# Side-chain swaps in a nanobody directed at a MarR-type protein

The target was a MarR-type helix-turn-helix domain protein from Actinomycetes. Its binding site was mostly helical and combined a hydrophobic patch with a more polar stretch rich in serine and threonine.

Target sequence: MSPQEELAEDFAQHYVRLGMTTTAARVLGHLLVEPSGRADAPSLAAALGVAKSSMSVALATLETLGLVVRSRPPRERRDSYALGDDAFEKAFASKLPALSSFAALADRGLELAEPDSSSAQRLERMRAFYAFMLREFPKLLDQWQRESVGGQT

Starting nanobody, 122 residues: QVQLVETGGGLVQAGGSLRLSCAASGNTSSIIILGWYRQAPGKQRELVAAITNDGRTFYADSVQGRFTISRDNAKNAVYLQMNSLTPEDTAVYFCNAQADDGLNLFGVKQYWGQGTQVTVSS

Co-folded model of the target and the binder:
């Protein structure tokens, strides 16, 4: 196994531990180490040893999550896939609705909890934490974007 | 937290047609892709067709041109129209959903229906 293939597999193993499906994780790992940074679906399917239709589904999943960008270069018959320039930022931002859902669930829990109970105290802390994250997390993403894009030019 | 229920399987003669339906319930807003897989006796489960939220479709080569996947977003349902059936299409057909896994940064969760038998007699 080449050093590039070992690195791609190491990335894939970390993504799987974060909850990604195996095929999607291996695609991300492959694209991270690919010198051109892109590949078409047949090349990915061959490189990873998966059926062509299964590769297409994995790529569509990654595209929908904002991790992979699909394009069709001029004069080419096949779509090309690459990591999005802001893939990691988009992945983090996509979790904001979940934070809001947990905050709402904590509010519902406090309506049912006995005042001053241990349950009420935990739910108050949960509500406060998610409210803080909902307020501050978008600011952190904006700050990162200003520092990484504006400072690079 | 997505539940999938298939209907429409059964026995059909070669050359015939069937339409499979799958209703999704629960946290359906998290669904990214809906699809159909099949498993024949002694074989591995294989993708048949899939459809994305924006309507792109993917088909296994063995069913291209004979099967059509479609979805009704208002009903949270996915359908598989199967035409020109042959005995090689005999399998248990499973509805599948791939969904965004909440707070997992890169997480995708798969959900499966119970399966519905399709039998194509010669």
């Amino acid at each position: 196994m080449s050093p590039q293939e070992e690195l791609a597999e190491d990335f894939a193993q970390h993504y799987v531990r974060l909850g990604m499906t195996t095929t999607a994780a291996r695609v991300l790992g492959h694209l991270l180490v690919e010198p051109s940074g892109r590949a078409d679906a047949p090349s990915l399917a061959a490189a990873l040893g998966v059926a062509k239709s299964s590769m297409s589904v994995a790529l569509a999943t990654l595209e929908t999550l904002g991790l992979v960008v699909r394009s069709r270069p001029p004069r080419e018959r096949r779509d090309s896939y690459a990591l999005g320039d802001d893939a990691f930022e988009k992945a983090f931002a996509s979790k904001l609705p979940a934070l809001s859902s947990f905050a709402a669930l904590a509010d519902r829990g406090l309506e049912l909890a006995e005042p001053d109970s241990s349950s009420a105290q935990r739910l108050e802390r949960m509500r406060a934490f998610y409210a803080f994250m909902l307020r501050e997390f978008p600011k952190l993403l904006d700050q990162w974007q200003r520092e990484s894009v504006g400072g690079q030019t | 937290q997505v539940q999938l229920v298939e209907t429409g399987g059964g026995l059909v003669q070669a050359g015939g047609s069937l339409r499979l339906s799958c209703a999704a319930s629960g946290n359906t807003s998290s669904i990214i892709i809906l699809g159909w897989y099949r498993q024949a006796p002694g074989k591995q489960r294989e993708l048949v067709a899939a459809i994305t939220n924006d309507g792109r479709t993917f088909y296994a080569d063995s069913v291209q041109g004979r099967f059509t996947i479609s979805r009704d977003n208002a009903k949270n349902a996915v359908y598989l129209q199967m035409n020109s059936l042959t005995p090689e299409d005999t399998a248990v057909y499973f509805c599948n959903a791939q969904a965004d896994d909440g707070l997992n940064l890169f997480g995708v969760k798969q959900y499966w229906g119970q399966g519905t038998q399709v039998t194509v007699s010669s």

Every structure and binding outcome described here was computed rather than measured. Residues are numbered sequentially along each chain, not by an antibody scheme.

In the starting model, the binder's CDR1 and CDR2 loops lay along the target helix bearing Ala60, Thr61 and Glu63, while CDR3 reached the target's Tyr15, Met20 and Lys95. Each variant was built on the best design so far and compared with it.

## Arginine 56 to methionine and phenylalanine 106 to valine

Swapping arginine 56 to methionine and phenylalanine 106 to valine was a predicted setback. The binder lost its salt bridge to target Glu63. Val106 still touched target Tyr15, Leu18 and Met20 but no longer reached Leu67, Phe88 or Ala91, and the backbone hydrogen bond between binder Val108 and target Gly19 disappeared. Either swap could have been responsible, and neither was kept.

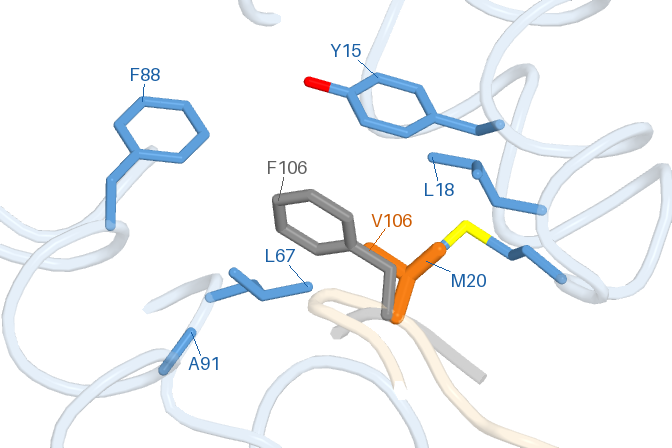
Phenylalanine 106 (gray) to valine (orange), with target Tyr15, Leu18, Met20, Leu67, Phe88 and Ala91 in blue. These views use one predicted model apiece and draw its polar contacts as dashes; the discussion ignores those that don't recur across predictions.

## Phenylalanine 106 to tyrosine

Changing phenylalanine 106 to tyrosine left predicted affinity about as it was. The new ring retained the old hydrophobic contacts except that with target Phe88, suggesting that the patch accommodated a hydroxyl without rewarding it. The starting design stayed in place.

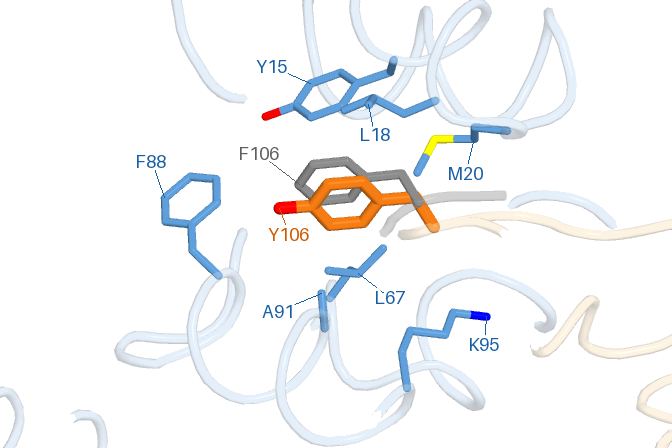
Phenylalanine 106 to tyrosine, among target residues including Tyr15, Met20, Leu67 and Phe88.

## Phenylalanine 58 to tryptophan

The swap of phenylalanine 58 to tryptophan yielded a binder expected to grip less firmly, and it was dropped. Either ring rested on target Ser56 and Ala60, but elsewhere binder Ile33 lost target Val57, and binder Leu105 lost target Ala91. The bulkier indole may have shifted how the nanobody sat.

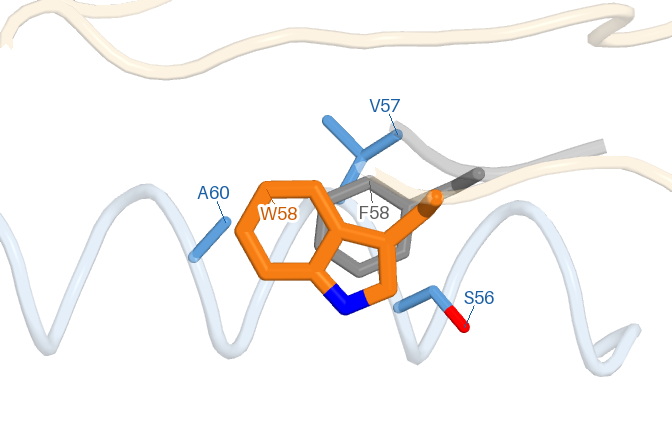
Phenylalanine 58 to tryptophan, beside target Ser56, Val57 and Ala60.

## Aspartate 100 to threonine and phenylalanine 106 to tryptophan

Together, aspartate 100 to threonine and phenylalanine 106 to tryptophan were computed to be a wash. Thr100 gave up the salt bridge to target Lys95, while Trp106 reached target Leu28 and lost Leu18 and Phe88. Binder Val108 also lost its hold on target Gly19 and Thr21. The swaps may have offset each other or mattered little, and neither was retained.

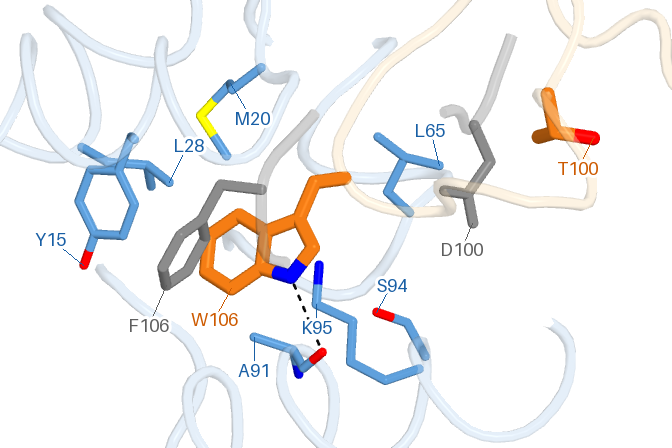
Phenylalanine 106 to tryptophan and aspartate 100 to threonine, with target residues including Tyr15, Met20, Leu28 and Lys95.

## Glutamine 98 to glutamate and glycine 102 to glutamate

Swapping glutamine 98 to glutamate and glycine 102 to glutamate improved predicted affinity, and this variant became the best design so far. Glu98 preserved the hydrogen bond to target Thr61. Whereas the Gly102 backbone had bonded to target Lys95, Glu102 only grazed that lysine and target Ala98. Added negative charge near the lysine may have helped, but the contacts alone did not explain the gain.

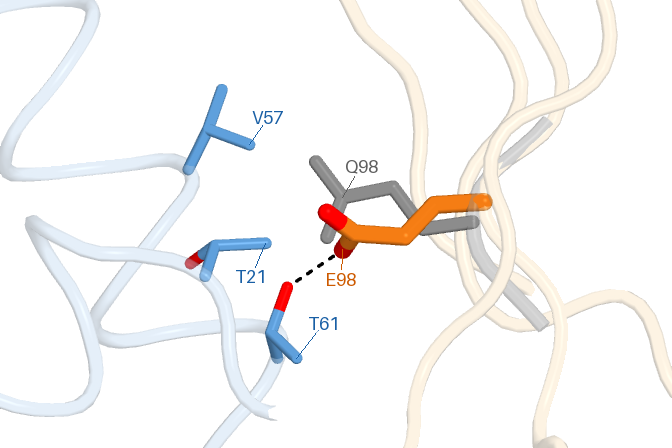
Glutamine 98 to glutamate, with target Thr21, Val57 and Thr61.

## Aspartate 101 to tyrosine and valine 108 to alanine

Combining aspartate 101 to tyrosine with valine 108 to alanine gave a looser modelled grip, so both were set aside. Position 101 kept its backbone hydrogen bond to target Lys95, but Ala108 lacked valine's backbone bond to target Gly19. Valine's branched side chain may have steadied the loop, although the lost charge at 101 could also have mattered.

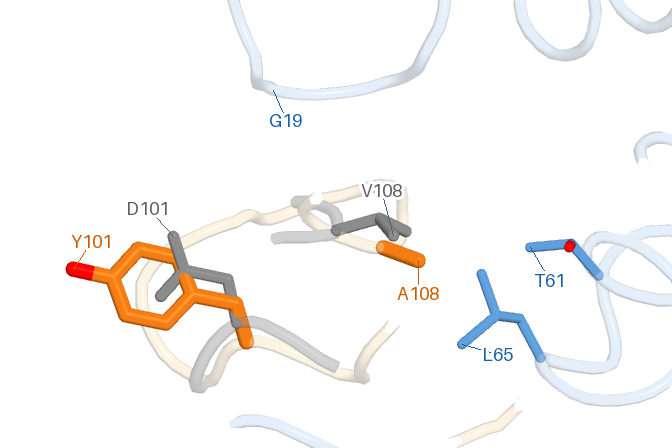
Valine 108 to alanine and aspartate 101 to tyrosine, with target Gly19, Thr61 and Leu65.

## Isoleucine 33 to phenylalanine and phenylalanine 58 to tyrosine

The pairing of isoleucine 33 to phenylalanine with phenylalanine 58 to tyrosine was a large predicted setback and was discarded. Phe33 kept target Val57 but lost Ala60 and Thr61, while Tyr58 kept target Ser56 and Val57 but likewise lost Ala60. Both side chains grew yet covered less of the helix, which suggested a poorer fit against its small residues.

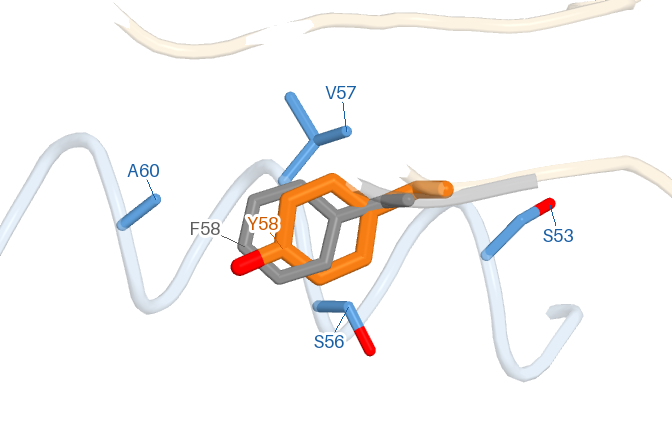
Phenylalanine 58 to tyrosine, beside target Ser53, Ser56, Val57 and Ala60.

## Asparagine 104 to glutamate and phenylalanine 106 to glycine

Changing asparagine 104 to glutamate and phenylalanine 106 to glycine weakened computed affinity. Glu104 retained the backbone bond to target Lys95 but lost asparagine's contact with target Leu18. Gly106, having no side chain, merely skimmed the hydrophobic patch, and binder Val108 lost its bond to target Gly19. Removal of the ring was a plausible cause, though it was not tested alone. Neither swap went forward.

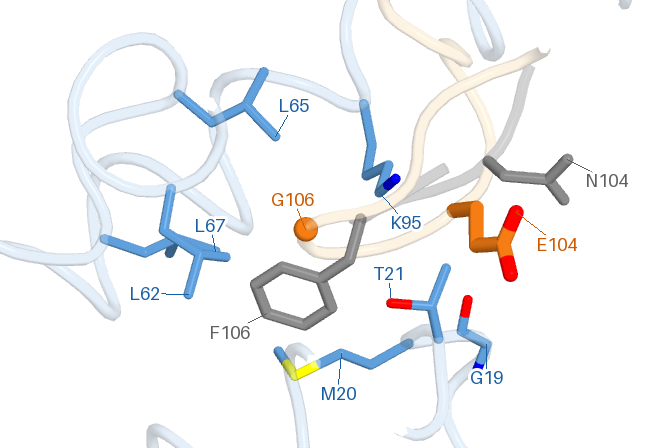
Phenylalanine 106 to glycine and asparagine 104 to glutamate, with the old binder overlaid on the new pose near target Gly19, Met20, Leu67 and Lys95.

## Aspartate 101 to alanine and phenylalanine 106 to leucine

Swapping aspartate 101 to alanine and phenylalanine 106 to leucine produced a binder predicted to hold less firmly, which was not kept. Ala101 no longer made the backbone bond to target Lys95. Leu106 remained against target Tyr15, Met20 and Leu67 but lost Leu18 and Ala91. The cost could have come from the polar loss, the reduced packing or both.

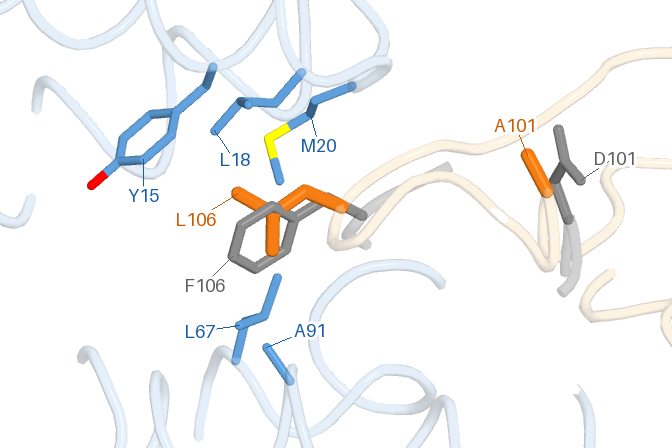
Phenylalanine 106 to leucine and aspartate 101 to alanine, with target Tyr15, Leu18, Met20, Leu67 and Ala91.

## Tyrosine 59 to phenylalanine and leucine 105 to serine

Tyrosine 59 to phenylalanine with leucine 105 to serine was a predicted wash, leaving the best design so far unchanged. Either ring at 59 only brushed target Ser53. Ser105 lost leucine's packing against target Ala91 and Phe92 and its backbone bond to Lys95, so those contacts apparently contributed little on balance.

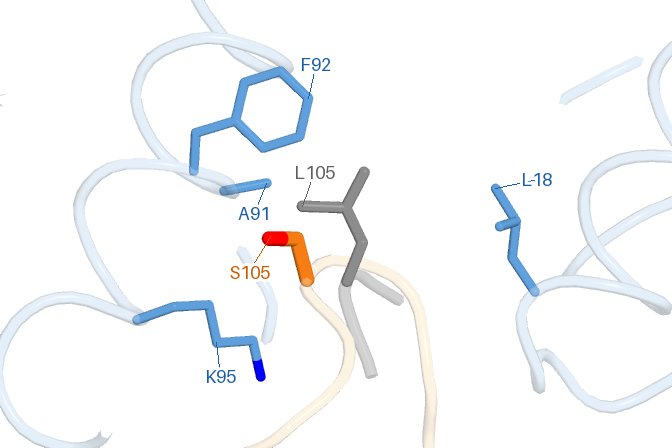
Leucine 105 to serine, with target Leu18, Ala91, Phe92 and Lys95.

## Arginine 56 to tyrosine and tyrosine 59 to tryptophan

Changing arginine 56 to tyrosine and tyrosine 59 to tryptophan sharply weakened predicted affinity, and both were dropped. The variant could not be placed reliably on the target, so its contacts were unknown. Tyrosine could not have reproduced arginine's salt bridge to target Glu63, but extra bulk at 59, previously just touching target Ser53, might also have interfered.

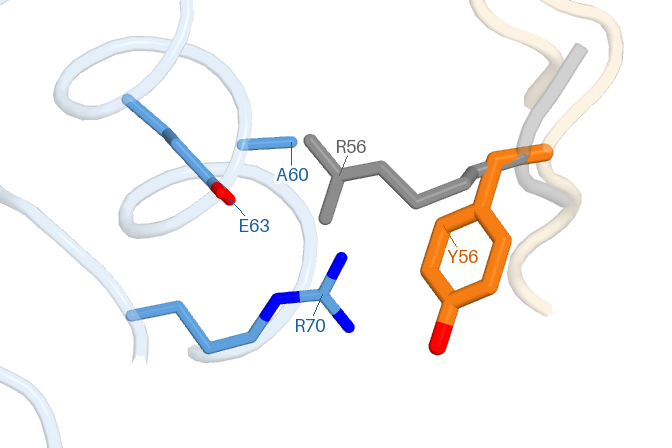
Arginine 56 to tyrosine, with target Ala60, Glu63 and Arg70.

## Leucine 105 to proline

The single swap of leucine 105 to proline yielded a firmer predicted grip and was carried forward. Pro105 kept leucine's contacts with target Ala91 and Phe92 and lay against Lys95 instead of hydrogen bonding to it. Binder Asn104 traded its bond to that lysine for one to the backbone of target Leu18, and binder Phe106 exchanged target Ala91 for Phe92. Since serine had been tolerated here, the gain probably owed more to proline's restraint of the loop than to side-chain size.

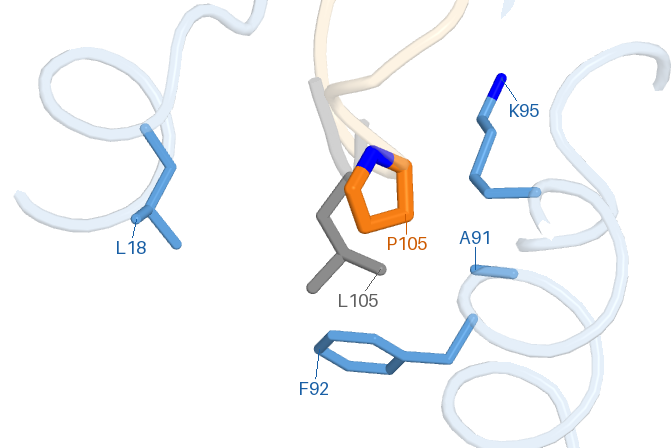
Leucine 105 to proline, with target Leu18, Ala91, Phe92 and Lys95.

## Tyrosine 59 to histidine and phenylalanine 106 to leucine

Tyrosine 59 to histidine with phenylalanine 106 to leucine was modelled as a wash and was not adopted. His59, like tyrosine, scarcely met target Ser53. Leu106 kept target Leu67 and Phe88 but lost Tyr15, Leu18, Met20 and Phe92, so the contacts did not explain the tolerance. Perhaps Pro105 made the ring less necessary, or the earlier leucine variant had suffered mainly from Ala101.

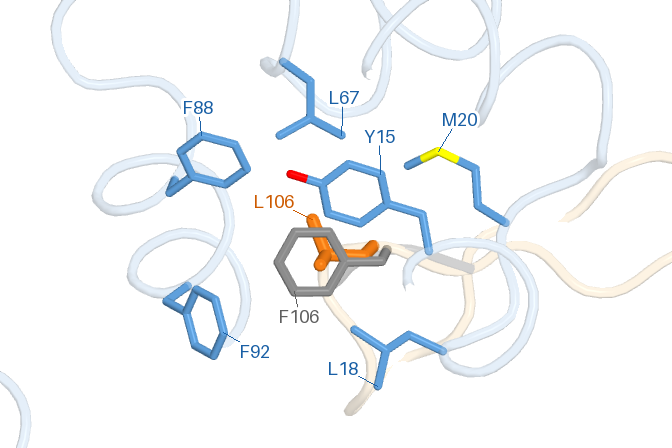
Phenylalanine 106 to leucine, with target Tyr15, Leu18, Met20, Leu67, Phe88 and Phe92.

## Glutamate 98 to glutamine

Returning glutamate 98 to glutamine left expected affinity essentially unchanged, and Glu98 stayed. Both side chains hydrogen bonded to target Thr61, so the charge appeared dispensable. This pointed to binder Glu102 as the source of the earlier paired gain, although the loop had since acquired Pro105.

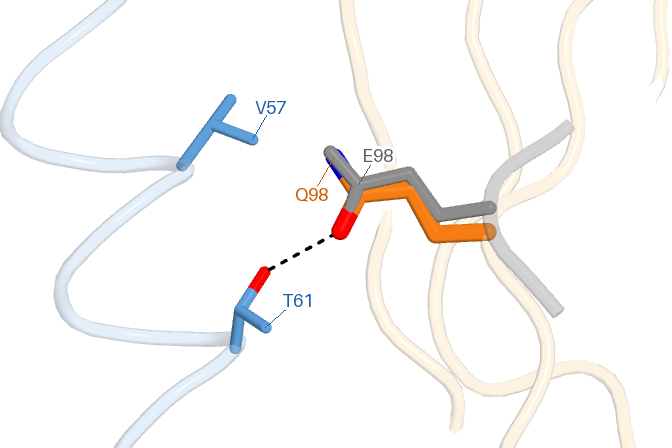
Glutamate 98 to glutamine, beside target Val57 and Thr61.

## Isoleucine 32 to phenylalanine and aspartate 100 to glutamate

Swapping isoleucine 32 to phenylalanine and aspartate 100 to glutamate gave a binder predicted to hold more firmly, and both were kept. Phe32 covered target Thr61 and Thr64, where isoleucine had by then touched only Thr64. The longer Glu100 preserved the salt bridge to target Lys95 while also reaching Thr64. Binder Val108 regained its backbone bond to target Gly19 and, with binder Gln110, met target Thr21. Fuller packing may have seated CDR3 better, but neither swap could be credited alone.

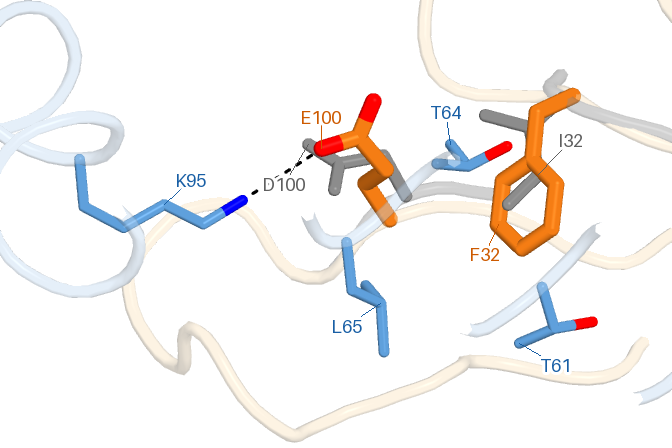
Isoleucine 32 to phenylalanine and aspartate 100 to glutamate, with target Thr61, Thr64, Leu65 and Lys95.

## Threonine 57 to alanine and aspartate 101 to asparagine

Threonine 57 to alanine with aspartate 101 to asparagine was a predicted wash and was not retained. Position 57 made no consistent target contact in either form. Asn101 preserved the backbone bond to target Lys95, suggesting that a charge was unnecessary there.

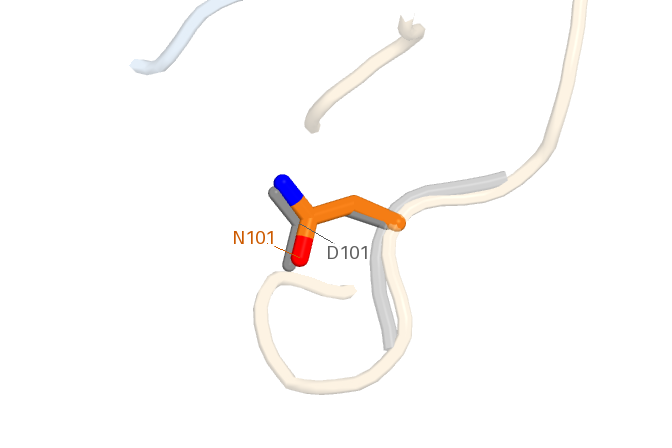
Aspartate 101 to asparagine, with no target residue near enough to be drawn.

## The resulting design and the target's preferences

The best design overall carried isoleucine 32 to phenylalanine, glutamine 98 to glutamate, aspartate 100 to glutamate, glycine 102 to glutamate and leucine 105 to proline. It was predicted to bind far better than the starting nanobody, with a confidently modelled interface.

Final sequence: QVQLVETGGGLVQAGGSLRLSCAASGNTSSIFILGWYRQAPGKQRELVAAITNDGRTFYADSVQGRFTISRDNAKNAVYLQMNSLTPEDTAVYFCNAEAEDELNPFGVKQYWGQGTQVTVSS

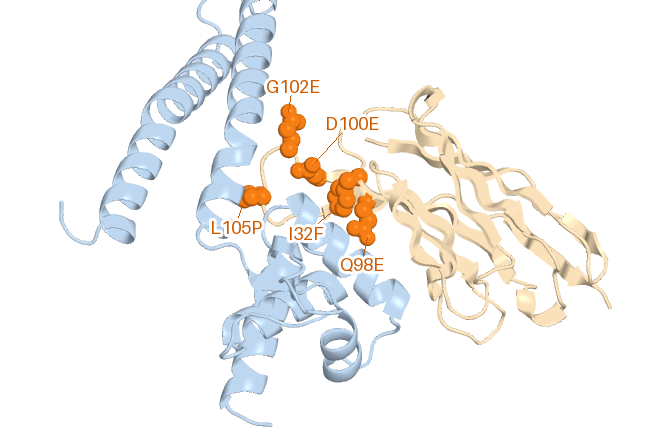
The whole final complex, with the target pale blue, the binder pale orange and side chains that differ from the start as orange spheres.

In the binder's CDR3, the predictions favored proline at 105 beside a large hydrophobic residue at 106, facing the target patch around Tyr15, Met20 and Leu67. Other aromatic rings were tolerated at 106, and leucine in one setting only. They also favored glutamates at 100 and 102 near target Lys95, a hydrogen-bonding side chain at 98 for target Thr61, and valine at 108 beside target Gly19.

Along the more polar helix, they favored binder Phe32 against target Thr61 and Thr64, binder Arg56 opposite target Glu63, and binder Phe58 over target Ala60. The changes to avoid, mostly inferred from paired swaps, were enlarging binder positions 33 or 58, removing Arg56, placing alanine or tyrosine at 101, shortening Val108, and reducing position 106 to valine or glycine.